Interviewer: A loop tyrosine, with glutamates on neighbouring strands, marks this site on an adhesin from Cohnella. Our binder is an antibody Fv.

The target: MKISDEAKVILTSALAENDCDCLRVISEAYCCGPELSFELNKRQAHDTATTINGIVVVMDAQTTSKAENITITTNDVGELVMEDAGPSCCS

The starting Fv: VH: QVQLVQSGSELKKPGASVKVSCKASGYTFTNHSMNWVRQAPGQGLEWMGWIDGGTGKPTYAQGFTGRFVFSLDTSVSTAYLQISSLKAEDTAVYYCARSAGITLTRYGWIYQMDVWGQGTTVTVSS VL: DIQMTQSPSTLSASVGDRVTITCRASQSIYNGLAWYQQKPGKAPKLLIYKASSLQSGVPSRFSGSGSGTEFTLTISSLQPDDFATYYCQQTLYTPWTFGQGTKLEIK

Modelled complex:
């Protein structure tokens, strides 16, 4: 998993404004299987965390393997996006 | 603690203008977008668009790109909705609402309007 | 634009009843759905965000479920304070369209 320098600036600001200290990776069931999302959150005592480009990221073993090819970056208008080569089959 | 306080109700004639204010407190105004939502009498909620609190860049829903203008005064943490050339069909309650977005998906951010102003009733009649 | 359709348009129920309100999107919105409660003469109040996440200060008798195109709001045991109009809203793709509302009335 990677976080771009541009995304780091935005995420750091968003975390502070929301009184949050981590980015939590969530795996939720969707039409073709689990999809990942990222939530601004507060770190809990039982969390397993890593630091990626200065951002504390909370993952478990399952989400860690699924997140390997994900990049959090910005698009042409400066908005946060998650780049993932994984398929989306829901219509 | 987070609060949006809107200006009082307005009674206007067709062709006049109105400017509704929405004063924010309890958060960093420039870190959030402010939405405007219309509710005509006896009708549902209609999203009019938003304005970025940091850049002041407005985005309007289709149908609100003409007579409706969003603006800010960041020095007093206030958003404004101005409606020009008022028509009877503009009679509605106008709400401001702060955007909050805490979840990023591969499809984009998911937002919600977590704090609302009390509403401003604009009545347009001859 | 994504059309949001609520059902039923009006629901009559008694205190203590379990009720379910349904919201359908014209295309997939993943879990980008919020639920609001509005009482007459009052601003809407956020109840549920991200389809199933309970907003702070909202009673636990409210719950949300669903993803993709079909979503539900459930009130497990109606209280007198719950008689209101409920709106769903999708917030993944602009314009952030609302459902037409469901009026929950006392029976």
């Amino acid at each position: 998993m990677k976080i771009s320098d541009e995304a780091k600036v935005i995420l750091t600001s968003a975390l502070a404004e929301n009184d949050c200290d981590c980015l939590r990776v969530i795996s939720e069931a969707y039409c073709c299987g689990p999809e990942l999302s990222f939530e601004l959150n507060k770190r809990q005592a039982h969390d397993t965390a890593t630091t990626i480009n200065g951002i504390v990221v909370v993952m478990d073993a399952q989400t860690t393997s699924k997140a390997e090819n994900i990049t959090i970056t910005t698009n042409d208008v400066g908005e946060l996006v998650m780049e993932d080569a994984g398929p989306s089959c829901c219509s | 603690q987070v609060q949006l306080v809107q200006s009082g109700s307005e009674l206007k004639k067709p062709g006049a203008s109105v400017k509704v204010s929405c004063k924010a407190s309890g958060y960093t105004f420039t870190n959030h977008s402010m939405n405007w939502v219309r509710q005509a009498p006896g009708q549902g909620l209609e999203w009019m668009g938003w304005i970025d609190g940091g850049t002041g860049k407005p985005t309007y829903a289709q149908g609100f790109t003409g007579r409706f203008v969003f603006s800010l005064d960041t020095s007093v943490s206030t958003a404004y909705l101005q409606i020009s050339s008022l028509k009877a069909e503009d009679t509605a309650v106008y709400y401001c609402a702060r955007s909050a977005g805490i979840t990023l998906t591969r499809y984009g951010w998911i937002y919600q309007m977590d704090v609302w102003g009390q509403g401003t009733t604009v009545t347009v009649s001859s | 634009d994504i059309q949001m359709t609520q059902s039923p348009s009006t629901l009559s129920a008694s205190v203590g009843d379990r009720v379910t309100i349904t919201c359908r999107a014209s295309q997939s919105i993943y879990n980008g759905l919020a639920w609001y409660q509005q009482k007459p003469g009052k601003a809407p109040k956020l109840l549920i965000y991200k389809a199933s996440s309970l907003q702070s200060g909202v009673p636990s008798r409210f719950s949300g479920s669903g993803s993709g195109t079909e979503f539900t709001l459930t009130i497990s045991s109606l209280q007198p304070d719950d008689f209101a109009t409920y709106y769903c809203q999708q917030t993944l793709y602009t314009p952030w369209t609302f459902g037409q509302g469901t009026k929950l009335e006392i029976k």

How should we read its mutants?

Designer: Every structure and binding outcome here is computed, not measured. Numbering runs sequentially along each chain; H: marks heavy-chain residues, L: light-chain residues, and the target's have no prefix. Initially, CDR-H3 lies along the strand carrying F38 and L40, CDR-H1 meets helical E17, and CDR-L1 meets that tyrosine, Y30. This design is our first incumbent.

Interviewer: Does H:L104M/H:R106D, in CDR-H3, do anything to binding?

Designer: Yes, it is predicted to weaken it greatly. H:L104 rests against L80, V81 and M82, while H:R106 forms a salt bridge with E35. The mutant has no reliable pose. Aspartate could repel E35, but the mutations' effects cannot be separated.

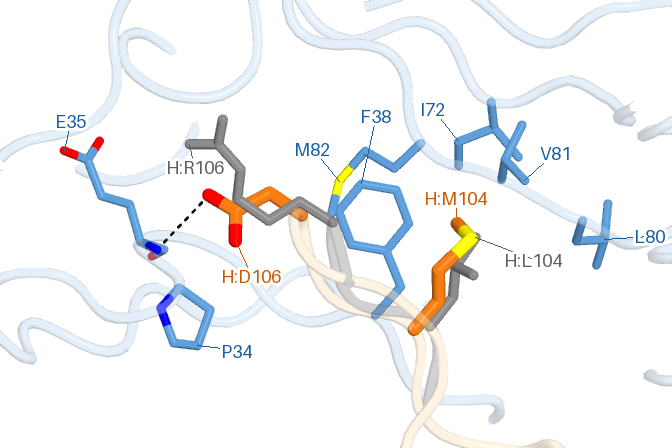
H:L104M/H:R106D near E35, F38, L80 and M82, with old side chains gray, new ones orange and target residues blue. Dashes in these pictures mark polar contacts in a single prediction; the text follows the consensus of the predictions, so the two can differ.

Interviewer: Tell me whether L:Y30G, in CDR-L1, affects binding.

Designer: It seems to: predicted binding falls sharply. The binder's tyrosine lies against the target's Y30 and E35. Glycine removes that ring and probably loosens the loop, and no dependable pose emerges.

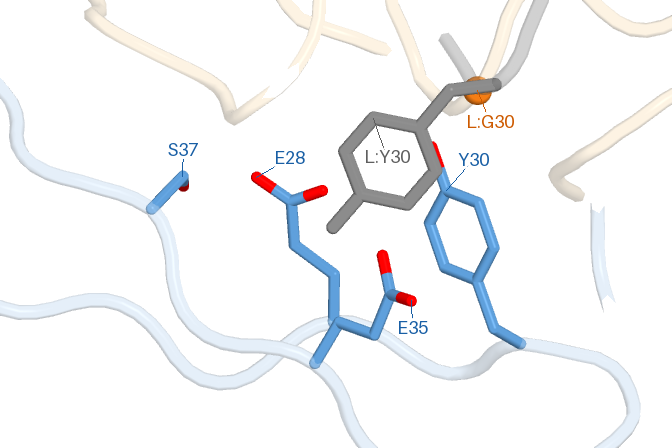
L:Y30G beside target E28, Y30 and E35.

Interviewer: Does L:N31K, next door, weaken or strengthen the grip?

Designer: It strengthens the predicted grip considerably and becomes the incumbent. The asparagine's hydrogen bond to E28 gives way to lysine lying against that residue, while H:Y107 leaves Y30. Charge attraction is a plausible reason, although no salt bridge appears.

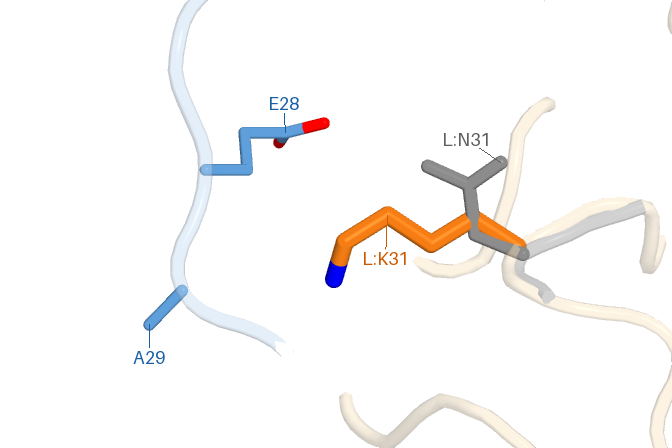
L:N31K beside E28 and A29.

Interviewer: Does H:R106N confer improved recognition?

Designer: No, predicted recognition worsens. Arginine reaches both E35 and the G86 backbone; short, neutral asparagine only grazes them. H:Y107 gains contacts with Y30 and E35, apparently too little compensation.

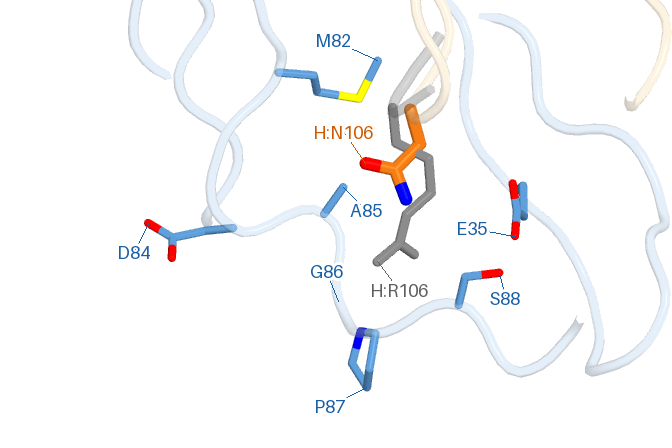
H:R106N amid E35, G86, P87 and S88.

Interviewer: Is H:I102V/H:T105Q, in CDR-H3, an improvement or a regression?

Designer: A large predicted regression. H:I102 touches E39 and pairs backbones with L40, while H:T105 merely brushes S37 and M82. With no trustworthy pose for the mutant, neither mutation can be singled out.

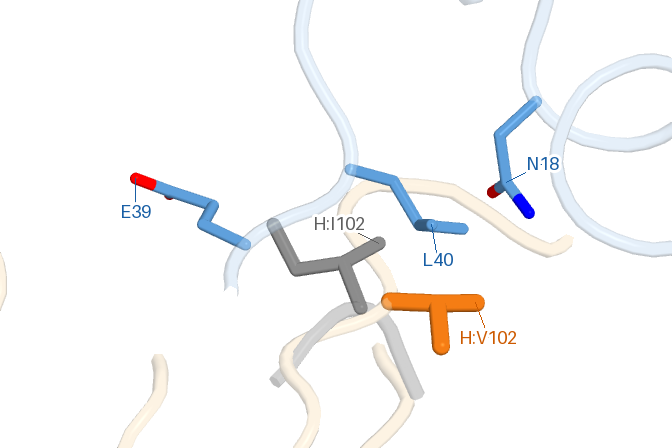
H:I102V near N18, E39 and L40.

Interviewer: Is H:H32K, in CDR-H1, better, worse or the same as the incumbent?

Designer: About the same in the predictions, so the incumbent stays. Histidine hardly reaches E17, whereas lysine hydrogen-bonds to N18. Meanwhile H:Y107 loses its packing against S88, which may offset the new bond.

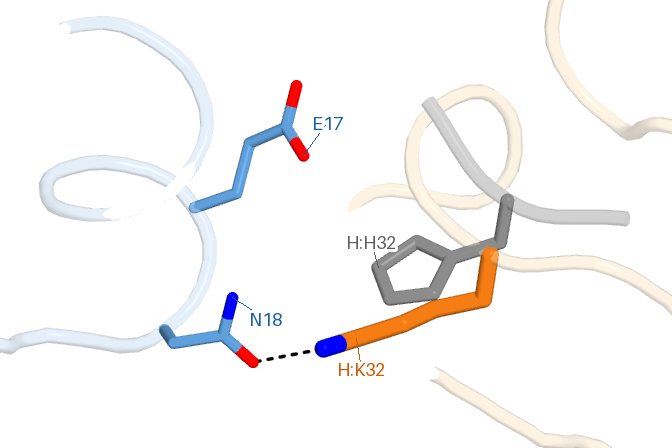
H:H32K beside E17 and N18.

Interviewer: Does H:Y107F, in CDR-H3, do anything to binding?

Designer: Not really; it is predicted to be neutral and is not kept. Phenylalanine gives up the hydrogen bond to S88 but fits against Y30 and S88, suggesting that the hydroxyl is dispensable.

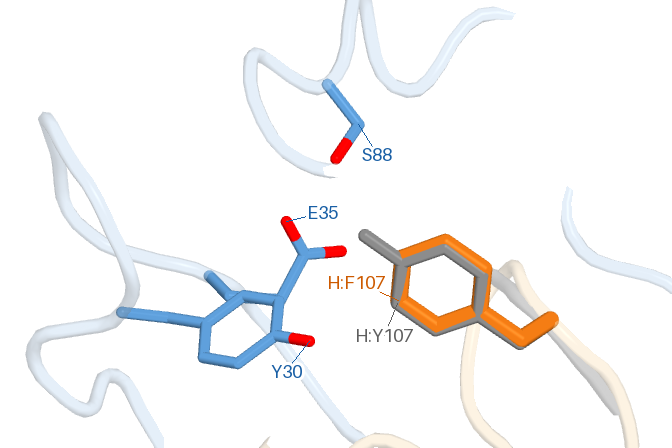
H:Y107F among target Y30, E35 and S88.

Interviewer: Tell me whether H:H32K/H:Y107W affects binding.

Designer: It seems to: predicted binding improves, and both mutations enter the incumbent. Lysine again bonds to N18, while tryptophan trades S88 for Y30 and E35, and H:I102 loses some contact with L40. Since H:H32K alone is neutral, the broader ring probably helps, though it may need the lysine.

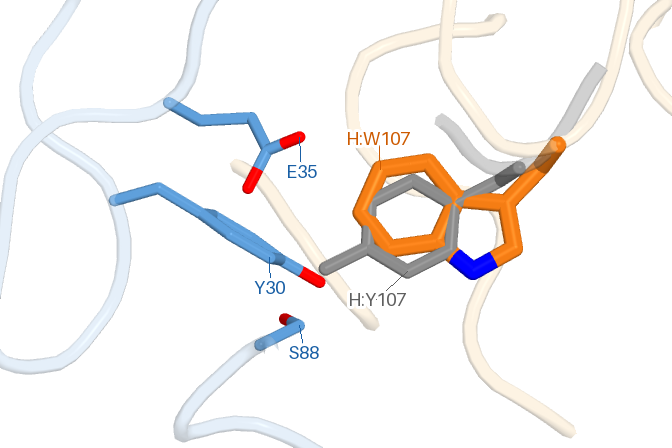
H:Y107W among target Y30, E35 and S88.

Interviewer: Does L:Y30S weaken or strengthen the grip?

Designer: It weakens the modelled grip severely. Serine keeps no lasting contact where tyrosine meets Y30 and E35, and H:W109 slips off L40. A hydroxyl without the ring seems insufficient.

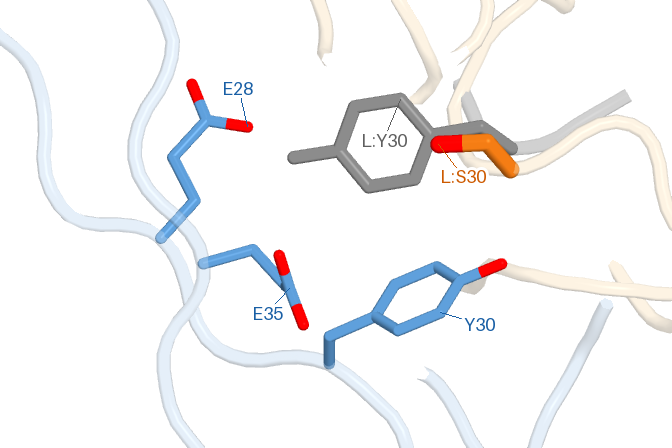
L:Y30S near target E28, Y30 and E35.

Interviewer: Does H:T103N/L:Y30R confer improved recognition?

Designer: No, predicted recognition is much worse. In CDR-H3, asparagine hydrogen-bonds to S37 and the F38 backbone, which threonine only skims. Arginine bonds to Y30 but abandons E35, and L:S28 and framework residue L:S67 both lose Y30. Disruption around that tyrosine may outweigh the new bonds, but either mutation could be responsible.

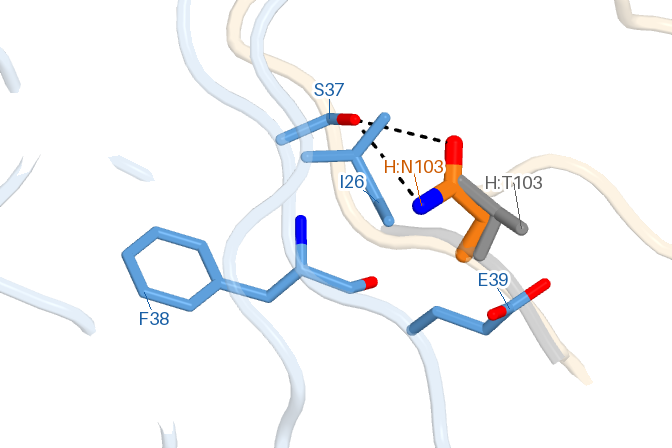
H:T103N beside S37, F38 and E39.

Interviewer: Is H:R106Q an improvement or a regression?

Designer: A steep regression, as computed. Glutamine hydrogen-bonds to E35 and touches M82, but loses the salt bridge and the link to the G86 backbone. As with asparagine, polarity apparently cannot replace arginine's charge and reach.

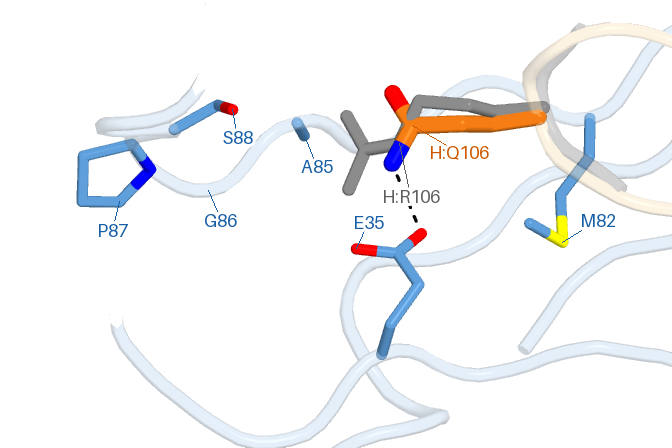
H:R106Q near E35, M82 and G86.

Interviewer: Is H:G101W, in CDR-H3, better, worse or the same?

Designer: Worse, by prediction. Glycine scarcely meets L40; tryptophan settles against it, but neighbouring H:I102 loses E39. These contacts do not clearly explain the decline.

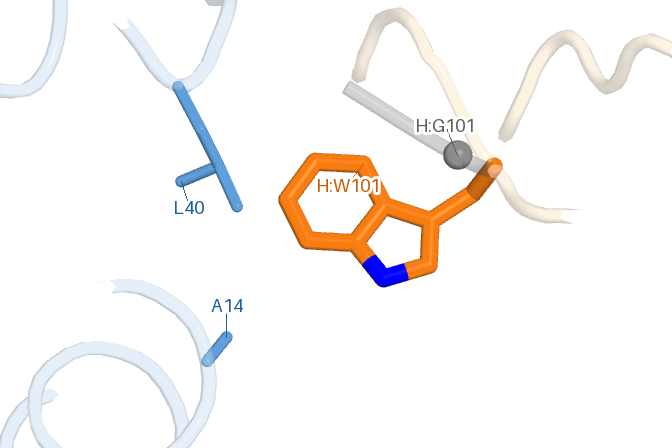
H:G101W near A14 and L40.

Interviewer: Does H:G101R do anything to binding?

Designer: Yes, it strengthens predicted binding and joins the incumbent. Arginine lies against A14 and forms a salt bridge with E17, both beyond glycine's reach. H:W109 gains L11 and A14, and H:L104 gains I72. H:I102 loses E39 here too, so that loss alone cannot explain tryptophan's result. A flexible, positive side chain seems to suit this helix better than a rigid ring.

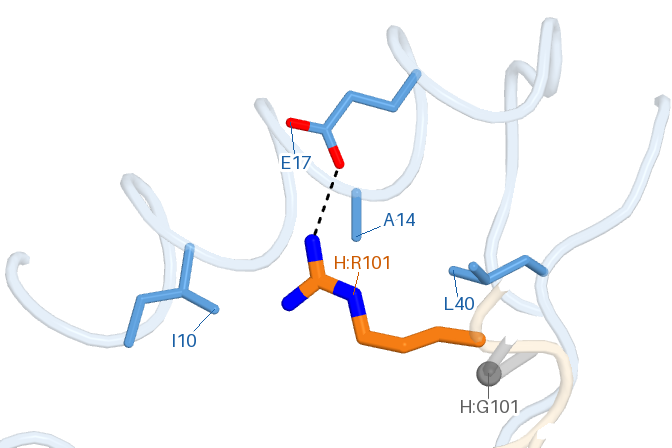
H:G101R near I10, A14, E17 and L40.

Interviewer: Tell me whether H:T105N affects binding.

Designer: It seems to: predicted binding drops steeply. Both side chains make only glancing contact around S37 and M82. However, H:R101 and H:W109 lose A14, while H:T103 gains F38 and H:R106 gains D84. Perhaps the branched threonine helps hold the loop's shape.

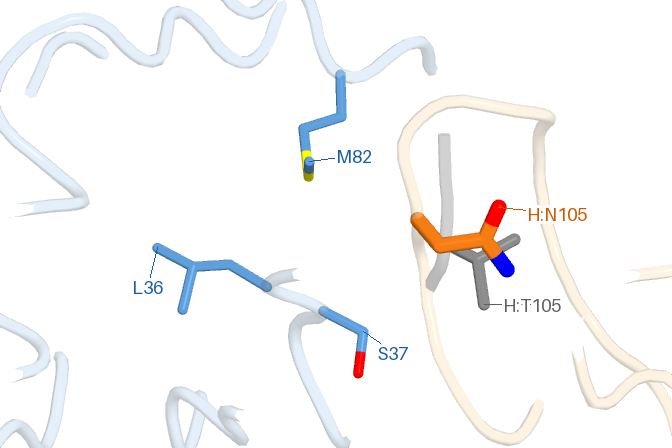
H:T105N near L36, S37 and M82.

Interviewer: Does H:R106H/L:Y30L weaken or strengthen the grip?

Designer: It weakens the predicted grip greatly. Histidine loses arginine's salt bridge to E35 and its bonds to the A85 and G86 backbone. Leucine only brushes Y30, and contacts with A14 also disappear. Both positions are sensitive when changed alone, so both mutations may contribute.

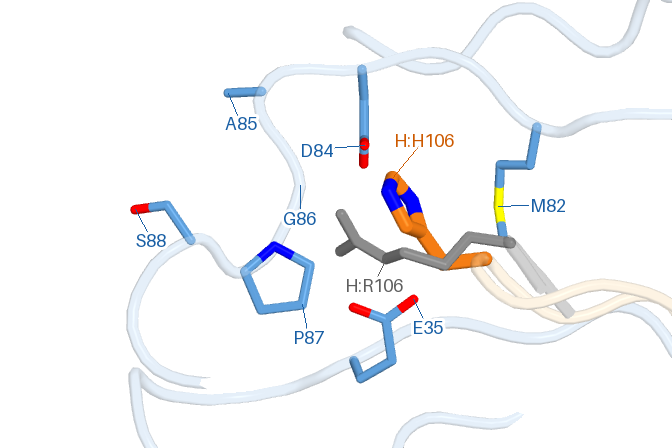
H:R106H near E35, A85 and G86.

Interviewer: Which design comes out best overall?

Designer: The incumbent carrying L:N31K/H:H32K/H:Y107W/H:G101R. Its predicted binding is far better than the start's, and its interface is confidently modelled.

Its sequence: VH: QVQLVQSGSELKKPGASVKVSCKASGYTFTNKSMNWVRQAPGQGLEWMGWIDGGTGKPTYAQGFTGRFVFSLDTSVSTAYLQISSLKAEDTAVYYCARSARITLTRWGWIYQMDVWGQGTTVTVSS VL: DIQMTQSPSTLSASVGDRVTITCRASQSIYKGLAWYQQKPGKAPKLLIYKASSLQSGVPSRFSGSGSGTEFTLTISSLQPDDFATYYCQQTLYTPWTFGQGTKLEIK

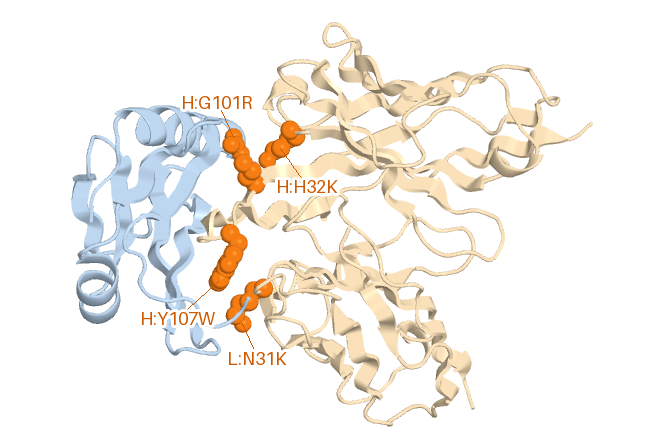
The final complex, with the target pale blue, the binder pale orange and side chains differing from the start as orange spheres.

Interviewer: What does this target want from a binder?

Designer: The predictions favor positive side chains facing its glutamates: H:R106 at E35, H:R101 at E17 and L:K31 at E28, with L:K50 at E39 present throughout. They favor aromatic rings against Y30 and E35, namely L:Y30 and H:W107, the latter alongside H:K32. The modelled interface also rests on H:I102 and H:L104 pairing backbones with L40 and F38, and on H:L104 and H:W109 covering hydrophobic surface around L80, though none of these is varied alone.

They disfavor shortening or neutralizing H:R106, removing the ring of L:Y30, placing tryptophan at H:101, and swapping H:T105 for asparagine, however peripheral that threonine looks.